The target is an anti-sigma factor antagonist from an unclassified Acidobacteriota bacterium, possibly one domain of a longer protein. The binder is a nanobody, numbered sequentially rather than by an antibody scheme.

Target sequence: MKIDVRVRGGVQILDVEGKITIGRGDVALREAVQQQLAGGATRLLINLKDVSTIDSSGVGELVSAYTTVTNRGGKLKLVNLPPKVNDILQITQLITVFETFNDEEEAIGSF

Starting nanobody: DVQLVESGGGLVQPGGSLRLSCAASESMLSNDMVAWYRQGPGEQRELVAVIAGNSTTAYADSVKGRFTISRDNAKNMVYLLMSNLRPEDTAVYYCNRILYKPWGQGTQVTVSS

Backbone model:
Amino acid sequence: MKIDVRVRGGVQILDVEGKITIGRGDVALREAVQQQLAGGATRLLINLKDVSTIDSSGVGELVSAYTTVTNRGGKLKLVNLPPKVNDILQITQLITVFETFNDEEEAIGSF
Amino acid sequence: DVQLVESGGGLVQPGGSLRLSCAASESMLSNDMVAWYRQGPGEQRELVAVIAGNSTTAYADSVKGRFTISRDNAKNMVYLLMSNLRPEDTAVYYCNRILYKPWGQGTQVTVSS
Repeated sequence: MKIDVRVRGGVQILDVEGKITIGRGDVALREAVQQQLAGGATRLLINLKDVSTIDSSGVGELVSAYTTVTNRGGKLKLVNLPPKVNDILQITQLITVFETFNDEEEAIGSF
Repeated sequence: DVQLVESGGGLVQPGGSLRLSCAASESMLSNDMVAWYRQGPGEQRELVAVIAGNSTTAYADSVKGRFTISRDNAKNMVYLLMSNLRPEDTAVYYCNRILYKPWGQGTQVTVSS
């Protein structure tokens, strides 16, 4: 799994590619979010456009990232949920935890 | 496969408290996300609370501040402590690992005067 970070309008955008699954994927996401927070970031946008799949560990890491950022007074939002990821969040009803967008510019403007 | 069995439901007066238990039949995977859901009469099953393997939690707005989810991996248990119960909390409560399809029998919680 690969994560690239972009900064636009004061928002840290994490471009996630691959599988958010137990072992490599969930750990990589956790570490990338923690690095942004350690650097002082408070506005995080996770771009899921190129995510192929997610399991329960990956979903747990998304929730953990959201809670950690929120507890520090920041905001974490999601953009470009692939159909498979969106379906998983809908069936688990965890979609209600997140603020989600289909357009990066719209998401950035919402911070 | 790990089976989760709900218990601890019952009849309680408004304002009362209950603790529900979710017992694993075998060792639970430490990074699995476990959730409590509830289903009232004639309603769809709805999410109540979730706990991640690292013990991070999230709650539905309707229960925030009143319910607490916790886990004890050494005992293969997940708990839901429900406080300040209201008649609207009346439902069958289910626990399940996120993305697992077999649901247990649930445990009935009835909040009535």

The site is largely helical. The target's Val59, Val63, Ile88, Leu94 and Val97 offer hydrophobic surface, bordered by polar Ser56, Ser64, Thr67, Thr92 and Gln93. The nanobody's CDR1 lies over target Val59 and Gly60, CDR2 runs along Ser64 and Thr67, CDR3 meets Ile88 and Thr92, and the framework hydrogen-bonds to Thr92 and Gln93.

All structures, and all verdicts on whether binding rises, falls or holds, come from computation rather than measurement. Each variant is built on and compared with the incumbent, the best design so far.

## Variant 1: positions 50 and 57

Swapping valine 50 to proline and threonine 57 to alanine in CDR2 is predicted to strengthen binding. Pro50 keeps valine's contact with target Leu94, which the binder's Ile98 now also reaches. Ala57 forms a backbone hydrogen bond to target Thr67, which threonine only grazed. Either swap could be responsible, and both carry forward.

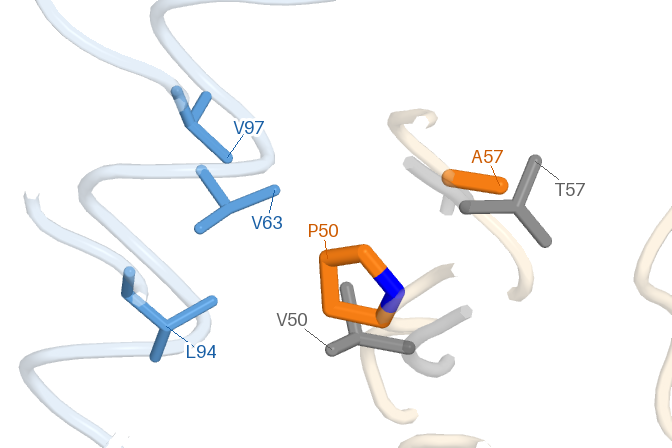
Valine 50 to proline and threonine 57 to alanine near target Val63, Leu94 and Val97, with old side chains gray, new ones orange and target residues blue. Only one of the repeated predictions is pictured each time, with dashes for its possible hydrogen bonds; the text goes by what most predictions agree on, which may be fewer bonds.

## Variant 2: positions 58 and 99

With alanine 58 to histidine in CDR2 and leucine 99 to tyrosine in CDR3, the design underperforms badly in silico. His58 still meets target Val97, but Tyr99 retains only Ile88 of leucine's partners, losing Asp55 and Thr92. The binder's Ala57 also loses its hydrogen bond. A rigid ring may fit poorly at 99, though histidine could contribute.

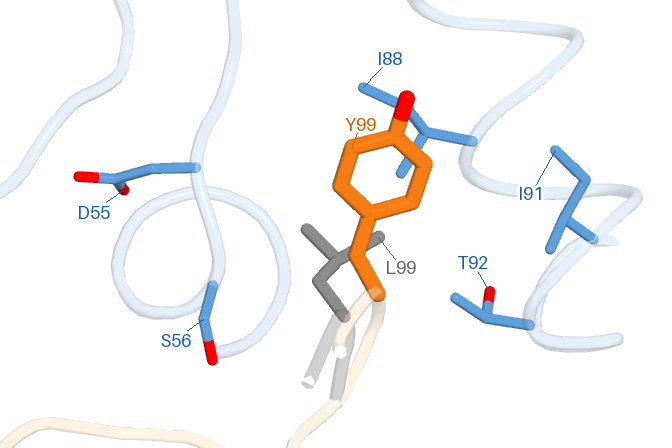
Leucine 99 to tyrosine, with target Asp55, Ser56, Ile88 and Thr92.

## Variant 3: positions 31 and 99

Changing asparagine 31 to aspartate in CDR1 and leucine 99 to glutamate is expected to reduce affinity. Asp31 lets go of target Ile22. Glu99 hydrogen-bonds to the backbone of target Ser56 but abandons Ile88 and Thr92. It also sits against target Asp55, where like charges may repel.

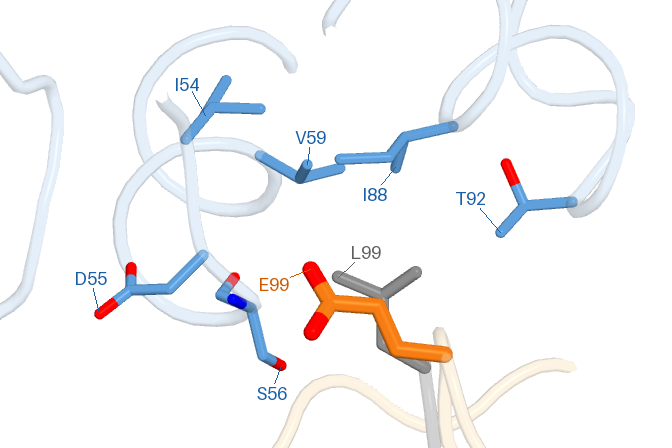
Leucine 99 to glutamate, with target Asp55, Ser56, Ile88 and Thr92.

## Variant 4: position 99

Leucine 99 to methionine, alone, leaves predicted binding about the same. Methionine keeps target Asp55 and Ile88 and trades Thr92 for Ser56, so a flexible hydrophobic chain seems to serve as well as leucine. The incumbent stays.

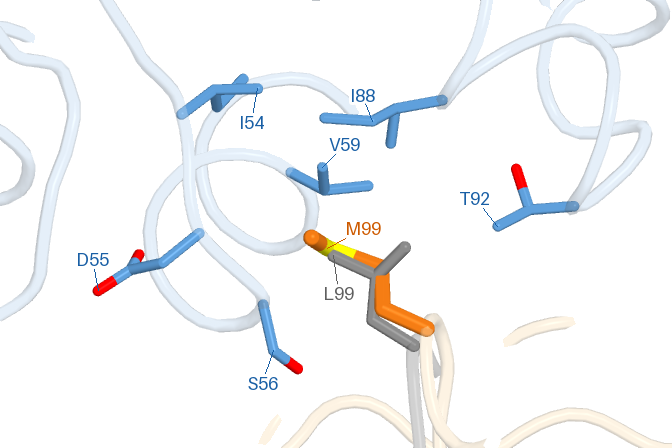
Leucine 99 to methionine, with target Asp55, Ser56, Ile88 and Thr92.

## Variant 5: positions 57, 99 and 100

Together, alanine 57 to lysine, leucine 99 to isoleucine and tyrosine 100 to isoleucine are predicted to weaken binding sharply. Lys57 preserves the backbone bond to target Thr67, and neither residue at 100 makes steady contact. Ile99 holds target Ile88 but loses Asp55 and Thr92, perhaps because branching near the backbone restricts its reach.

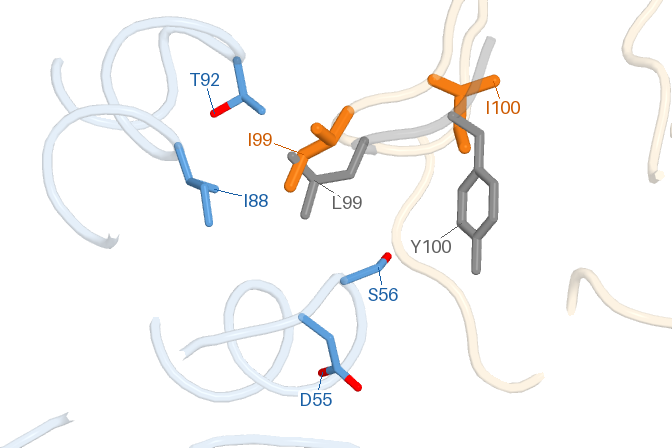
Leucine 99 and tyrosine 100 to isoleucine, with target Asp55, Ser56, Ile88 and Thr92.

## Variant 6: positions 33, 52, 58 and 99

This variant combines methionine 33 to leucine, alanine 52 to threonine, alanine 58 to valine and leucine 99 to methionine, and outperforms the incumbent in silico. In CDR2, Thr52 reaches target Val63 and Ser64 in place of Gly60, while Val58 adds Tyr66 to its Val97 contact. Met99 spans target Asp55, Ser56, Val59 and Ile88.

CDR1's Leu33 keeps target Val59 and Gly60 but covers less than methionine did. The binder's Asn31 releases target Ile22, and its Asn54 and Thr56 loosen from Ser64. Fuller CDR2 packing plausibly outweighs these losses, since Met99 alone was neutral. All four swaps carry forward.

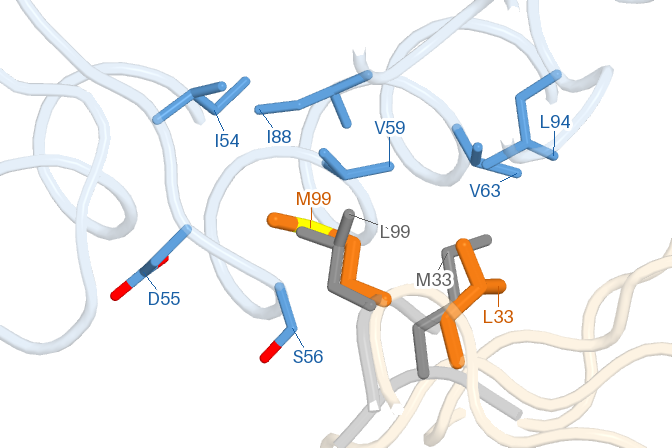
Leucine 99 to methionine and methionine 33 to leucine, with target Asp55, Ser56, Val59, Val63 and Ile88.

## Variant 7: positions 56, 57, 98 and 100

Lower affinity is expected from threonine 56 to serine, alanine 57 to threonine, isoleucine 98 to leucine and tyrosine 100 to methionine. Leu98 leaves target Leu94 for Ser56, Val59 and Ile88, while its neighbor Met99 loses Asp55 and Ser56, suggesting competition for one patch. New hydrogen bonds, including one from the binder's Ser56 to target Ser64, do not rescue the design. Positions 57 and 100 have little contact before or after.

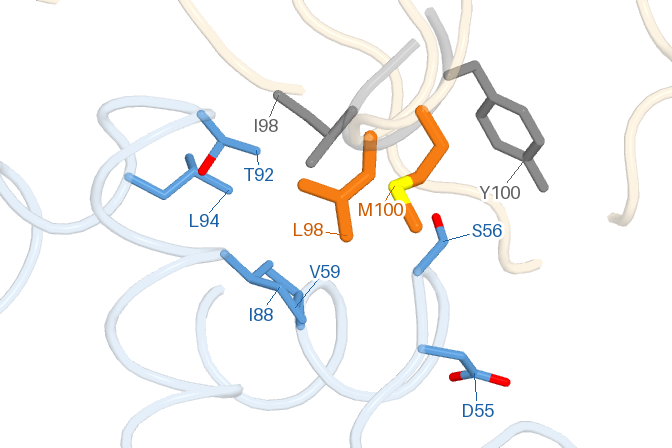
Isoleucine 98 to leucine and tyrosine 100 to methionine, with target Ser56, Val59, Ile88 and Leu94.

## Variant 8: position 99

The single swap of methionine 99 to glycine is predicted to weaken binding greatly. Packing against target Asp55, Ser56, Val59 and Ile88 vanishes, leaving a faint touch on Thr92. Contacts gained elsewhere, with target Ile22 and Gly60, do not compensate. This patch apparently needs filling, and glycine may also loosen CDR3.

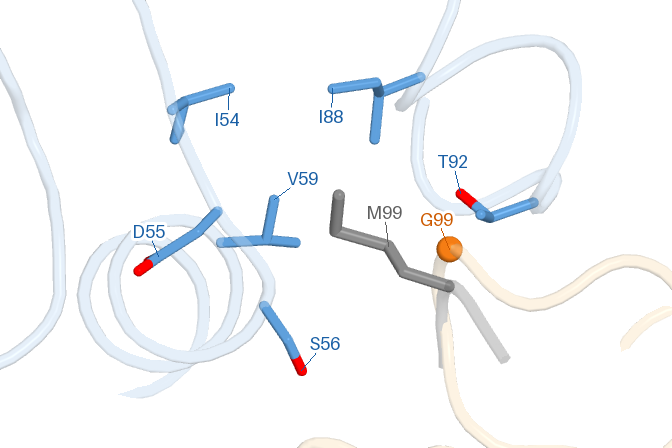
Methionine 99 to glycine, with target Asp55, Ser56, Val59 and Ile88.

## Variant 9: positions 56 and 98

Pairing threonine 56 to isoleucine with isoleucine 98 to methionine underperforms by a wide margin in silico. Ile56 lies against target Ser64 and Thr67 but cannot make threonine's hydrogen bond to Thr67. Met98, like Leu98, shifts from target Leu94 toward the patch that Met99 covers. Either bulk at 56 or this shift could explain the drop.

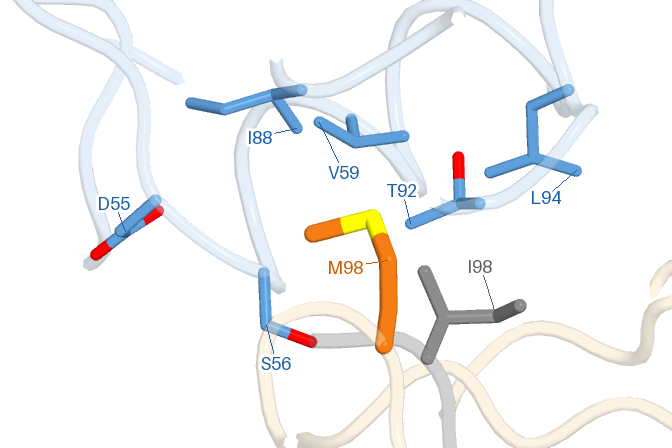
Isoleucine 98 to methionine, with target Ser56, Val59, Ile88 and Leu94.

## Variant 10: positions 52, 56 and 100

Threonine 52 to glutamine, threonine 56 to serine and tyrosine 100 to leucine are expected to reduce affinity substantially. Gln52 gives up target Val63 and Ser64 for Gly60, so a longer chain may seat poorly here. The binder's Ser56 touches target Thr67 without hydrogen bonding, and Leu100 has no steady partner. The binder's Asn54 regains its bond to target Ser64, to no net benefit.

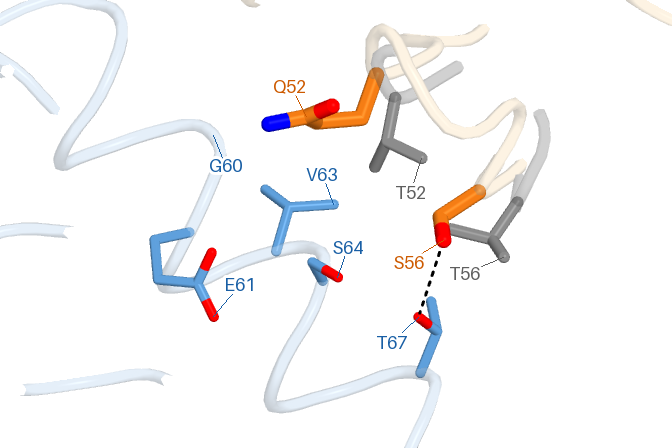
Threonine 52 to glutamine and threonine 56 to serine, with target Gly60, Val63, Ser64 and Thr67.

## Variant 11: positions 33 and 100

A large loss of binding is predicted for leucine 33 to tyrosine with tyrosine 100 to glutamine. Tyr33 meets the same target Val59 and Gly60 as leucine, and position 100 loses only a glancing touch on target Ser56. The contacts do not explain this result.

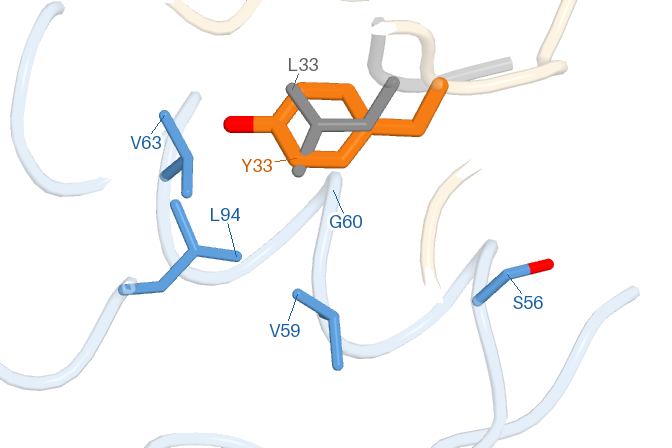
Leucine 33 to tyrosine, with target Val59, Gly60 and Val63.

## Variant 12: positions 52, 57, 58 and 99

With threonine 52 to leucine, alanine 57 to threonine, valine 58 to alanine and methionine 99 to leucine, the design underperforms heavily in silico. Leu52 trades target Val63 for Gly60, Ala58 loses Tyr66 and Val97, and position 57 still only brushes Thr67. Leu99 packs against target Ser56, Ile88 and Thr92 and earlier matched methionine, making lost CDR2 packing the likelier cause.

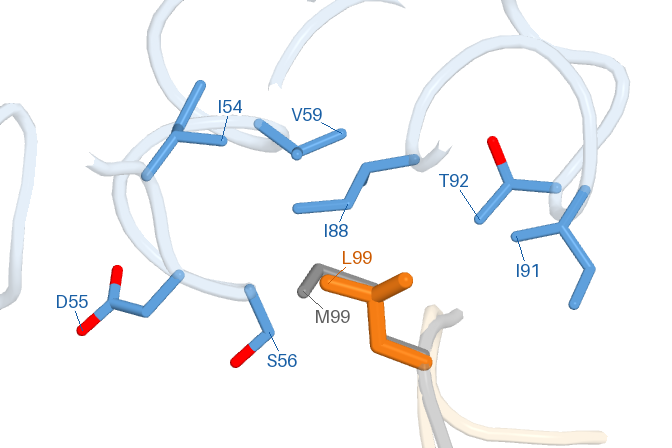
Methionine 99 to leucine, with target Asp55, Ser56, Val59, Ile88 and Thr92.

## Variant 13: position 56

On its own, threonine 56 to glycine is expected to enhance affinity. The swap removes a hydrogen bond and nearly all packing with target Thr67, so contacts do not account for the gain. Glycine may let CDR2 adopt a less strained backbone shape. Gly56 joins the incumbent.

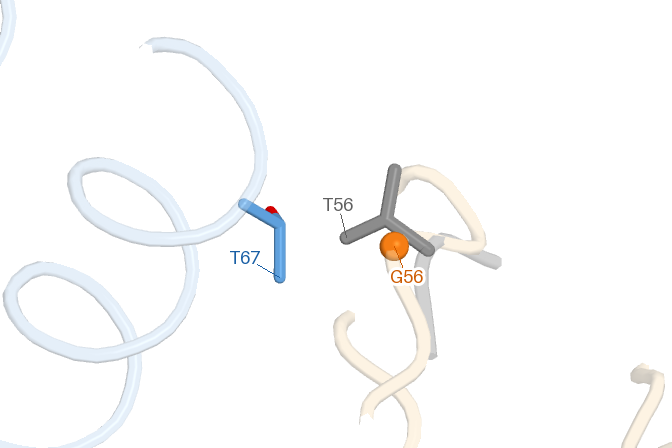
Threonine 56 to glycine, beside target Thr67.

## Variant 14: positions 52 and 57

Swapping threonine 52 to alanine and alanine 57 to valine is predicted to weaken binding markedly. Ala52 touches target Gly60 instead of Val63 and Ser64, and the binder's Met99 slips off target Val59. Val57 remains at the fringe of target Thr67. Alanine may be too short at 52, though valine could also disturb the loop.

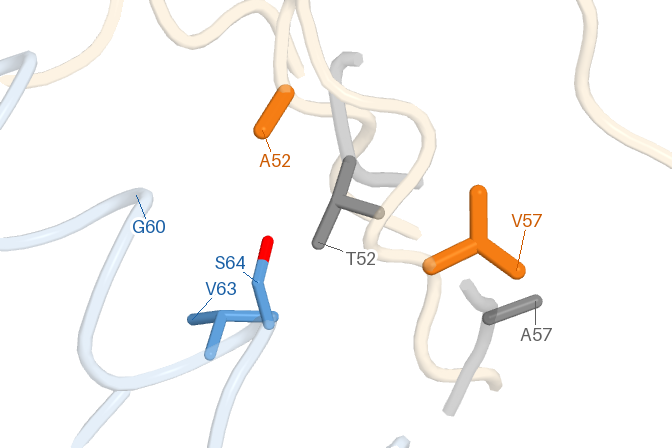
Threonine 52 to alanine and alanine 57 to valine, with target Gly60, Val63 and Ser64.

## Variant 15: positions 50 and 52

Expected affinity falls steeply with proline 50 to phenylalanine and threonine 52 to methionine. Phe50 adds target Val63 to its Leu94 contact, but the binder's Leu33 loses contact with Val59, Val63 and Leu94, as if crowded out by the ring. Met52 also leaves target Val63 and Ser64 for Gly60.

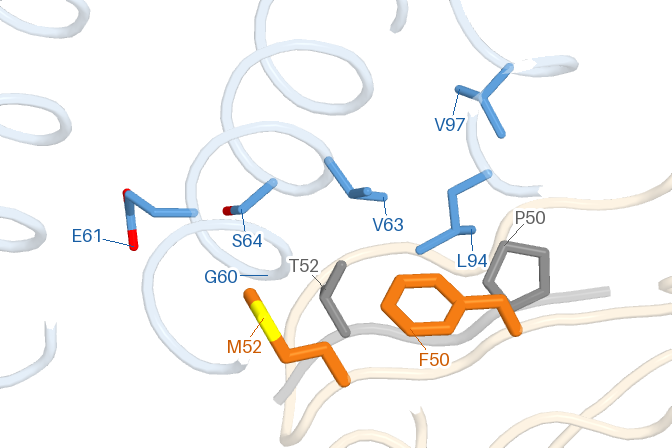
Threonine 52 to methionine and proline 50 to phenylalanine, with target Gly60, Val63, Ser64 and Leu94.

## Variant 16: positions 28, 53 and 54

Combining methionine 28 to serine in CDR1 with glycine 53 to serine and asparagine 54 to aspartate in CDR2 outperforms the incumbent in silico. Asp54 hydrogen-bonds to target Ser64, which asparagine only grazed, and a carboxylate is a good acceptor for a hydroxyl. The binder's Leu33 loses target Leu94. Neither 28 nor 53 makes steady contact, though indirect effects remain possible. All three swaps are kept.

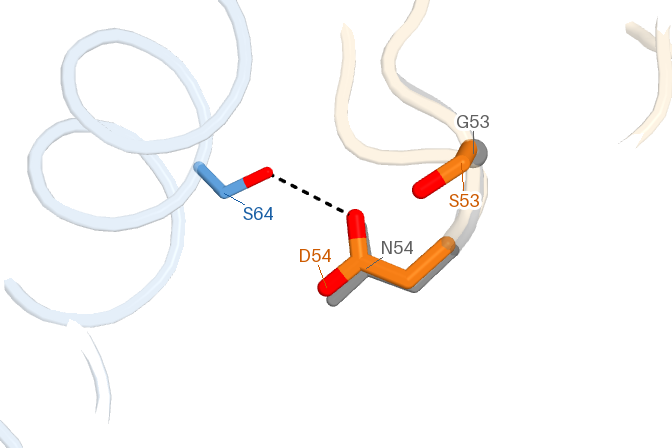
Asparagine 54 to aspartate and glycine 53 to serine, near target Ser64.

## What this target wants

Variant 16 is the best design, with a confidently modelled interface and much stronger predicted binding than the starting nanobody.

Final nanobody: DVQLVESGGGLVQPGGSLRLSCAASESSLSNDLVAWYRQGPGEQRELVAPITSDSGAVYADSVKGRFTISRDNAKNMVYLLMSNLRPEDTAVYYCNRIMYKPWGQGTQVTVSS

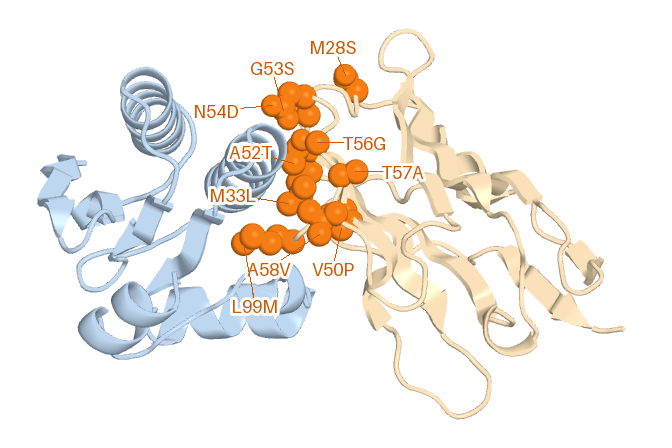
The final complex, with the target pale blue, the binder pale orange and side chains that differ from the start as orange spheres.

The predictions favor compact hydrophobic packing edged by hydrogen bonds. The framework's Tyr37, Arg45 and Leu47 bond to target Thr92 and Gln93 in both the starting and final designs, although replacements were never tested.

In CDR3, position 99 favors methionine or leucine against target Asp55 and Ile88. Glycine there is predicted to be costly, and variants carrying tyrosine, glutamate or isoleucine also fall behind. Ile98 is best left on target Thr92 and Leu94. Every variant replacing the binder's Tyr100 underperforms too, though always alongside other swaps.

In CDR1 and CDR2, the favored set is Leu33 over target Val59 and Gly60, Pro50 on Leu94, Thr52 on Val63 and Ser64, Asp54 bonded to Ser64, and Val58 on Tyr66 and Val97, with small residues at binder positions 56 and 57. Of these, only Gly56 has a benefit shown in isolation. The predictions discourage aromatic rings at 33 and 50, longer or shorter chains at 52, and giving up hydrophobic packing to gain a hydrogen bond.